# A helical minibinder against a DUF721 domain

The starting design is an 84-residue, three-helix binder for a DUF721 domain-containing protein from Bacteria candidate phyla. All structures and outcomes here are unverified model predictions, not measurements.

Target: MNEPVHISLILKKVMEQVEKKLVENSITEDINWEKIVGEDLAKGSKVVGKKGKKLIVKVADTCYMFELNRMKNIIIDKVNLKSKIQISDIKIIVSLEEF

Starting binder: MSEEQKRRIRRIIRRALRRLLRAMRSGEEAYEEIEREVKEDVDEEIKDFTQDELREFLKEFASAAKRFLRRLRKEAKKKKKKKS

The predicted pose of the binder on its target:
């Protein structure tokens, strides 16, 4: 294996990183999150991406996580009805520093 | 998109490619470290880009990377011929 092959792989990884950022921004624009979950829940949660058919949502604390989990099926139905994307699950990550 | 932002996009790309060229010419073999360095530099530079700017960056990067790789393969062929 030679140096051009290693460099080609690095360039591919950089492009994949940029593509991921573009997809994350696009998903945020497609979903009116506040309209789906309401103002109160939107204050402590936001959509940050999608992996396969799983919507990735960051929440400020476990209280928001429990509420979103309780409403998970309703949220999935609303996203599928009101947006261009189709999902089957929601993955929740707790991350206080983004709020 | 302004011409100033287009020039900035090209500058970011040229800097990434120059780092890779330097690594190749100096014989650096820590490819995982080089990858991380380049990815972090690019990510920092584009962190506030809009969707339109990201699309333009990706388009310009793919084009520049294609030309860069063609050049590197050409140089590798020259080295092989001289050894023969």
């Amino acid at each position: 294996m030679n140096e051009p092959v290693h460099i080609s792989l690095i360039l591919k990884k950089v492009m994949e990183q940029v593509e991921k950022k573009l997809v994350e921004n696009s998903i945020t624009e497609d979903i009116n999150w506040e309209k789906i979950v309401g103002e109160d829940l939107a204050k402590g949660s936001k959509v940050v991406g999608k992996k396969g058919k799983k919507l990735i949502v960051k929440v400020a604390d476990t209280c928001y996580m429990f509420e979103l989990n309780r409403m998970k099926n309703i949220i999935i139905d609303k996203v599928n009805l009101k947006s261009k994307i189709q999902i089957s699950d929601i993955k929740i990550i707790v991350s206080l520093e983004e709020f | 998109m302004s011409e100033e932002q287009k020039r900035r996009i090209r500058r970011i790309i040229r800097r990434a490619l120059r780092r890779l060229l330097r690594a190749m010419r100096s014989g650096e073999e820590a490819y995982e470290e080089i990858e991380r360095e380049v990815k972090e530099d690019v990510d920092e530079e584009i962190k506030d880009f809009t969707q339109d700017e990201l699309r333009e960056f990706l388009k310009e990067f793919a084009s520049a990377a294609k030309r860069f790789l063609r050049r590197l393969r050409k140089e590798a062929k020259k080295k092989k011929k001289k050894k023969s």

The binder lies along a helical stretch of the target. Its Leu20, Val42, Leu54, Phe57, Leu58 and Phe61 cover a greasy stripe formed by the target's Ile7, Ile10, Leu11, Val14, Met15, Val18 and Leu22. Each round mutates the incumbent, the best design so far.

## The ends of the helical stripe

In round 1, the Glu28Pro/Gln51Ala/Ala65Ser variant's predicted grip is tighter, and it becomes the incumbent. Ala51 keeps the target's Asn25 and Glu29 but releases Leu22 and Ser26, while the binder's Phe49 gains a backbone hydrogen bond to that asparagine. A smaller side chain may let the loop approach. Ser65 only grazes target Leu11, and Pro28 has no steady partner.

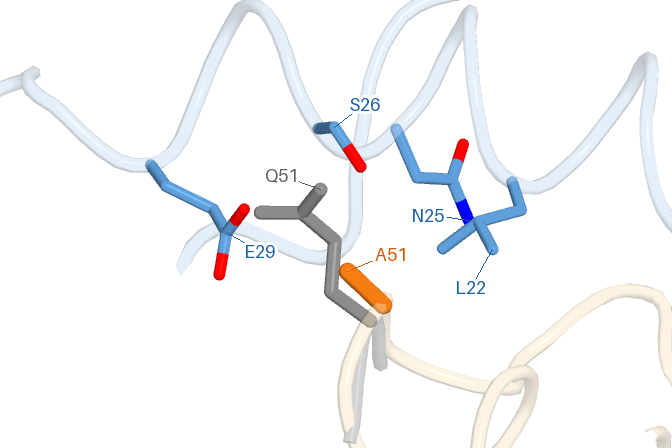
Gln51Ala by target Leu22, Asn25, Ser26 and Glu29, with the old side chain gray, the new orange and the target blue. Only one of the repeated predictions is pictured each time, with dashes for its possible hydrogen bonds; only those that persist from model to model count as bonds in the text.

Leu54Met/Ala76Met, in round 2, yields a binder predicted to grip less firmly, and is dropped. Met76 reaches target Pro4 better, but Met54 loses target Asn25, and the binder's Ala51 also disengages. Flexible methionine may brace this end less well than leucine.

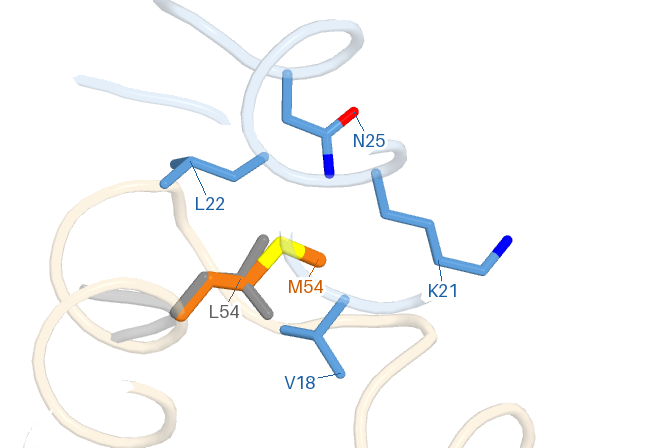
Leu54Met beside target Val18, Lys21, Leu22 and Asn25.

With Tyr31Arg/Asp43Lys installed, round 3 gives a superior predicted binder, the new incumbent. Arg31 trades tyrosine's contacts with target His6 and Ile7 for a salt bridge to Glu3, a plausible benefit at an acidic edge. Lys43, like the aspartate, merely brushes target Gln17.

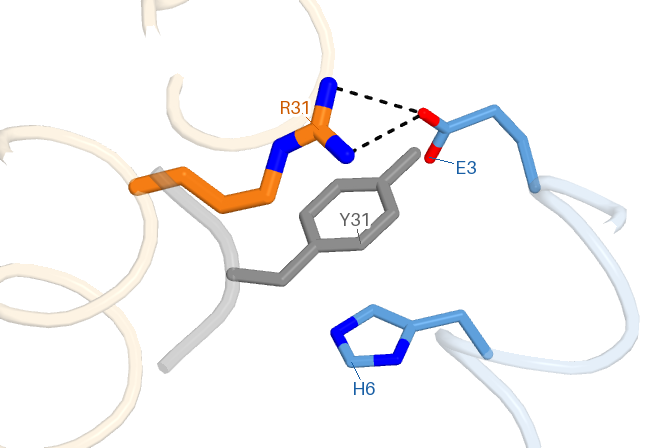
Tyr31Arg near target Glu3 and His6.

## The strands, the tail and the stripe between

Round 4's Gln5Tyr/Glu35Phe/Thr50Trp variant has a far looser predicted grip and is discarded. Tyr5 forfeits a hydrogen bond to Glu97 in the target's tail, and Phe35 one to His6. Trp50 reaches the target's Ile56, Lys58 and Ile93, but the added aromatic contact apparently cannot repay the lost polar bonds.

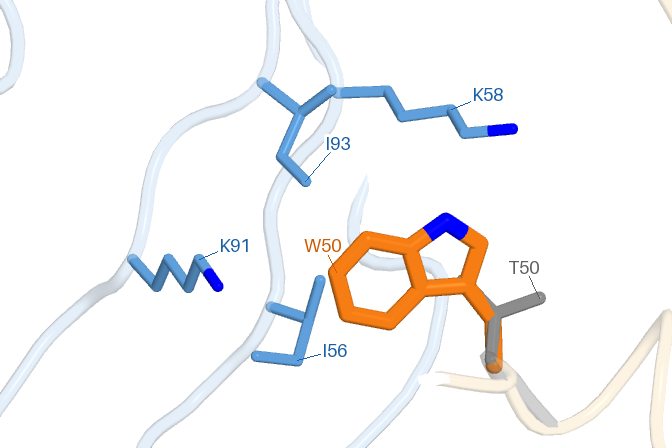
Thr50Trp among target Ile56, Lys58, Lys91 and Ile93.

Leu20Gln/Val42Ile/Arg73Glu, in round 5, is modelled to hold far less firmly, so the incumbent stays. Ile42 and Glu73 keep their respective target partners, Val14 and Pro4. Gln20 nearly loses target Ile10 and Leu11, making a polar amide on this greasy surface the likeliest culprit.

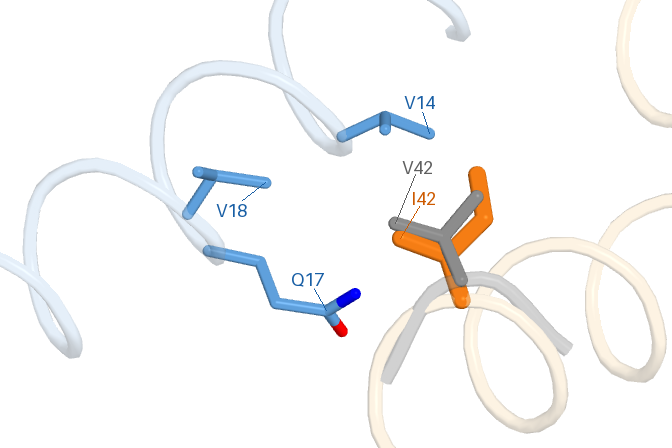
Val42Ile beside target Val14, Gln17 and Val18.

With Gln5Met/Ile46Thr/Leu72Val, round 6 is expected to bind better and takes over as incumbent. Met5 lies against target Glu97 instead of hydrogen-bonding to it. Nearby, the binder's Arg8 forms a salt bridge with that glutamate, and its Glu4 bonds to the target's Glu98 backbone. This tail contact may outweigh Thr46 releasing target Val18. Val72 shifts from target Ile7 to Pro4.

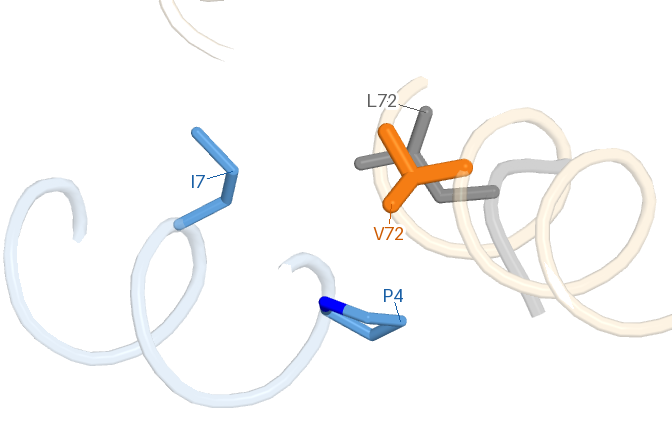
Leu72Val near target Pro4 and Ile7.

In round 7, the Met5His/Leu54Phe variant's computed grip is far looser, and it is set aside. His5 only skims the target's tail, and the binder's Glu4 lets go of it. Phe54 adds target Val18 to leucine's contacts, though its rigid ring may fit poorly.

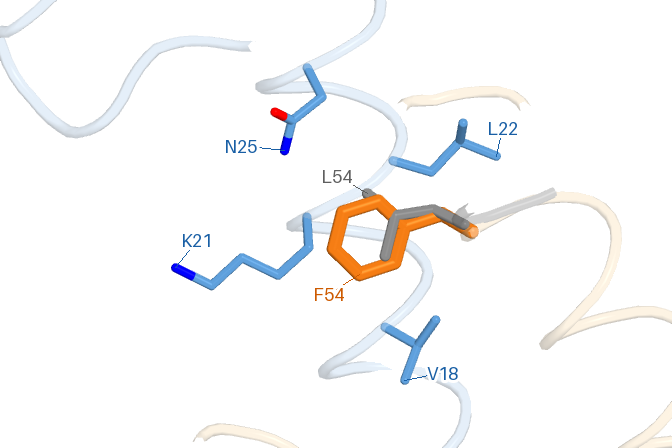
Leu54Phe with target Val18, Lys21, Leu22 and Asn25.

## Around the target's first helical turns

Round 8's Leu20Gln/Met24Leu/Lys79Arg yields a weaker predicted hold and is not kept. Gln20 abandons target Ile10 and Leu11, contacting His6 and Ile7 instead. Leu24 loses target Ile7, and Arg79 loses lysine's salt bridge to target Glu3. Any of these could contribute.

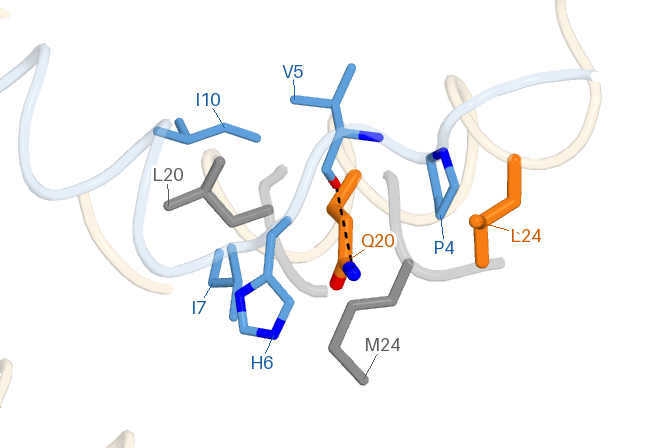
Leu20Gln and Met24Leu near target Pro4, Val5, His6, Ile7 and Ile10.

Phe57Tyr/Phe61Gly/Arg73Trp makes round 9 an inferior binder in the model, leaving the incumbent in place. Tyr57 retains target Val18, and Trp73 adds target Val5 to Pro4. Glycine, however, removes the ring covering target Leu11, Val14 and Met15, probably leaving a cavity and loosening the binder's helix.

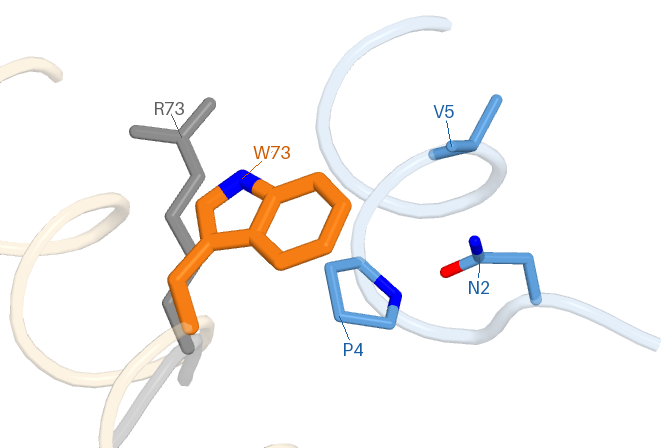
Arg73Trp by target Asn2, Pro4 and Val5.

## The central patch and the acidic edges

In round 10, the Leu20Ala/Phe49Leu/Phe61Trp variant's predicted grip is about unchanged, and the incumbent stands. Trp61 covers phenylalanine's patch and hydrogen-bonds to the target's Leu11 backbone, perhaps offsetting the contact shed by Ala20. Leu49 preserves the bond to target Asn25, which needs only the binder's main chain.

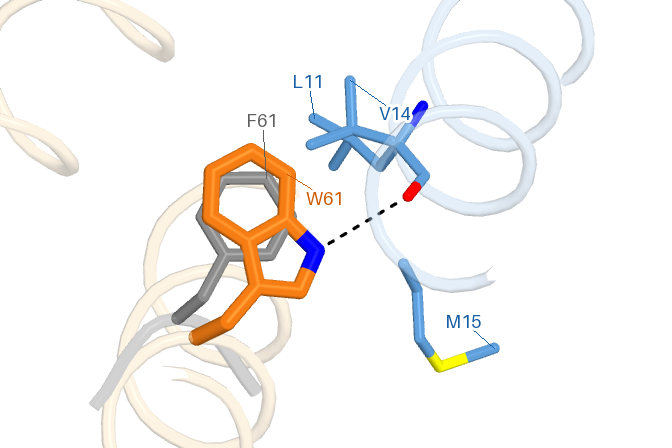
Phe61Trp against target Leu11, Val14 and Met15.

Glu4Arg/Met24Phe/Arg73Glu, in round 11, is expected to hold about as firmly and is not adopted. Arg4 removes a like-charge pairing with target Glu98 but loses the backbone bond there, and the salt bridges from binder Arg8 and Arg31 disappear. Phe24 spreads onto target Asn2 and Pro4, perhaps compensating, while Glu73 stays on that proline.

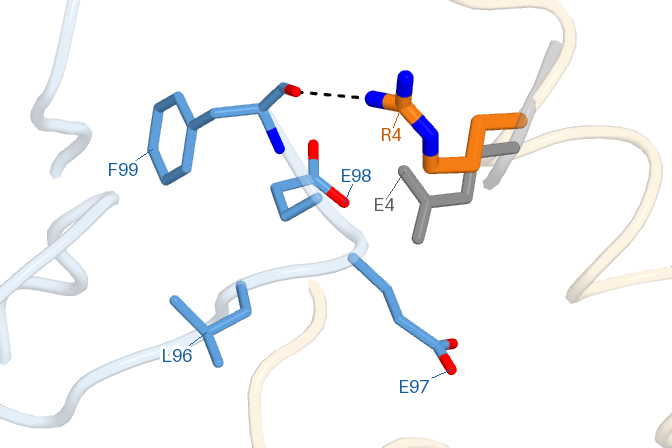
Glu4Arg near target Leu96, Glu97, Glu98 and Phe99.

With Glu4Arg/Lys6Arg/Arg31Leu, round 12 gives a roughly equivalent predicted binder, and the incumbent remains. Arg4 bonds to the target's Glu97 backbone, while binder Arg8 again loses its bridge. Leu31 replaces the salt bridge with nonpolar contact to target Glu3, His6 and Ile7, so charge seems optional here. Position 6 has no steady partner either way.

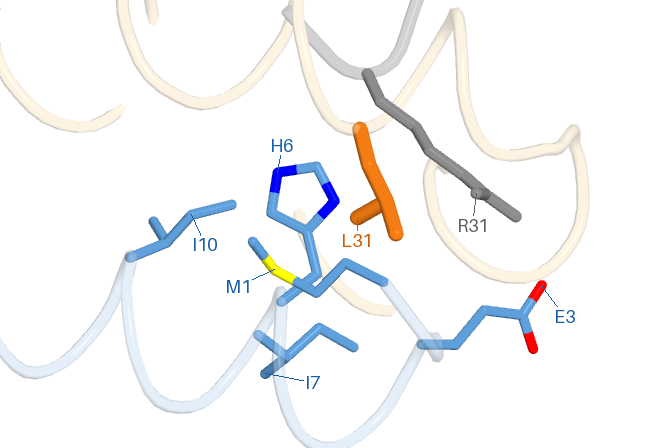
Arg31Leu among target Met1, Glu3, His6, Ile7 and Ile10.

## The third helix and its preceding loop

Round 13's Met5Ala/Phe57Met/Leu58Phe variant has a looser modelled grip and is dropped. Ala5 no longer reaches target Glu97, and Met57 scarcely meets target Val18. Phe58 keeps leucine's target partners, Met15, Val18 and Glu19, so the shrunken contacts are the likelier cause.

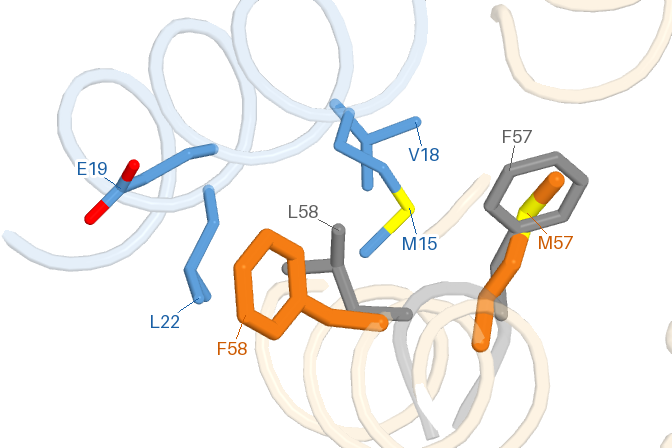
Leu58Phe and Phe57Met beside target Met15, Val18, Glu19 and Leu22.

Phe49Leu/Ala51Glu/Phe61Ala, in round 14, is predicted to grip far less firmly and is rejected. The model cannot place this binder reliably, so its contacts are unknown. Plausibly, Ala61 empties the central patch, while Glu51 puts negative charge beside target Glu29.

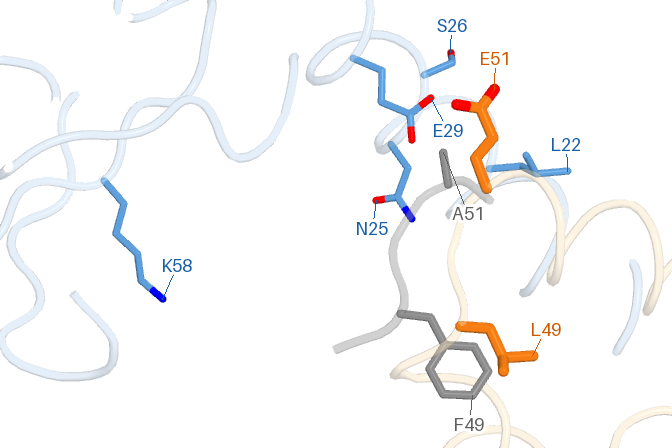
Ala51Glu and Phe49Leu with target Leu22, Asn25, Ser26, Glu29 and Lys58.

With Leu54His/Lys79Arg, round 15 is computed to be a far inferior binder and is discarded. His54 exchanges target Asn25 for Val18, bringing a polar ring to a largely greasy site. Arg79 again misses target Glu3, and the binder's Glu4 leaves the tail.

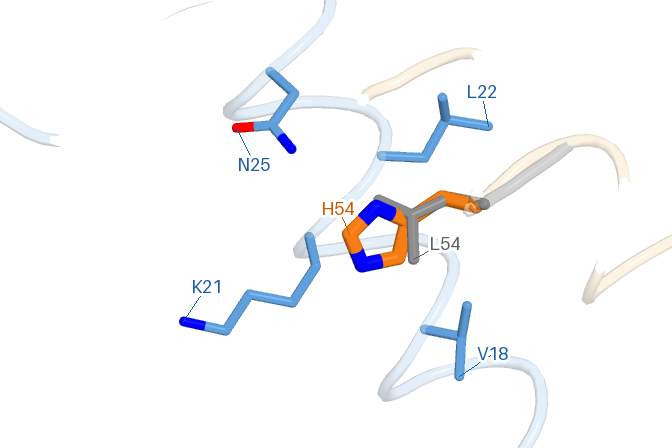
Leu54His beside target Val18, Lys21, Leu22 and Asn25.

In round 16, the Glu4Asp/Phe49Leu/Glu53Gln variant's predicted grip is far looser, and the incumbent stays. The shorter Asp4 loses the target's tail, and neutral Gln53 gives up salt bridges to target Lys46 and Lys58. Leu49 keeps its backbone bond, which points toward the other mutations.

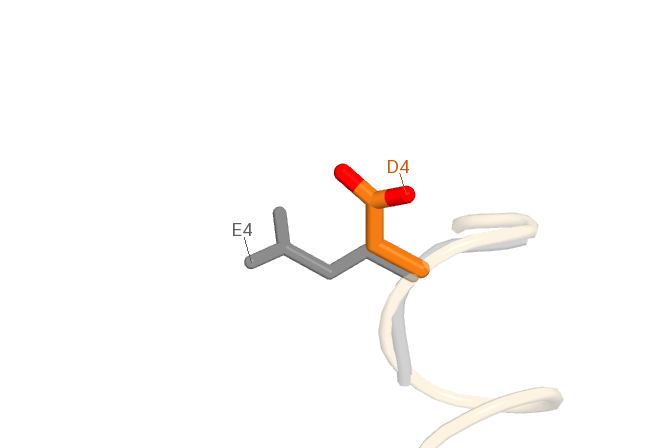
Glu4Asp, with no target residue close enough to be drawn.

## What the target wants

The best design is that of round 6, which combines Gln5Met/Glu28Pro/Tyr31Arg/Asp43Lys/Ile46Thr/Gln51Ala/Ala65Ser/Leu72Val. It is predicted to bind far better than the start, with a confidently modelled interface.

Final binder: MSEEMKRRIRRIIRRALRRLLRAMRSGPEAREEIEREVKEDVKEETKDFTADELREFLKEFASASKRFLRRVRKEAKKKKKKKS

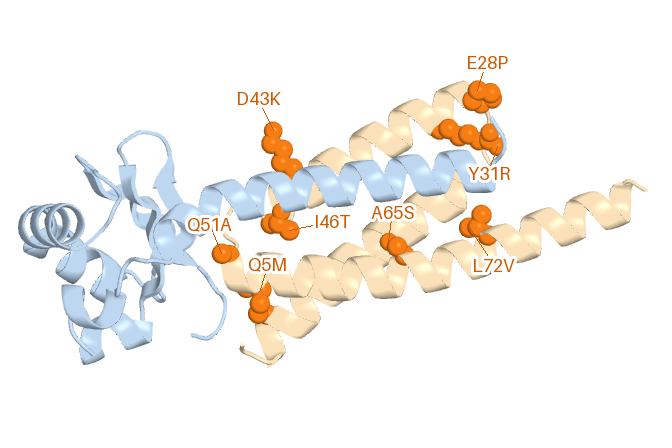
The final complex, with the target pale blue, the binder pale orange and the side chains that differ from the start as orange spheres.

Because mutations came in groups, individual preferences are inferences. Along the target's stripe, the predictions favor a nonpolar residue at binder position 20, leucine at 54, phenylalanine at 57 and a large aromatic at 61, supported by Val42 and Leu58. Alanine suits position 51, beside the loop's backbone bond to target Asn25.

Around that core, they favor a long side chain at binder position 4, with Met5 and Arg8, against the target's acidic tail. Binder Glu53 pairs with target Lys46 and Lys58, and binder Lys79 with target Glu3, near which position 31 accepts arginine or leucine.

They argue against polar residues at binder positions 20 and 54, very small ones at 61, and changes that give up the tail or the lysine salt bridges. Extra bulk that merely touches more of the target offers no dependable predicted gain.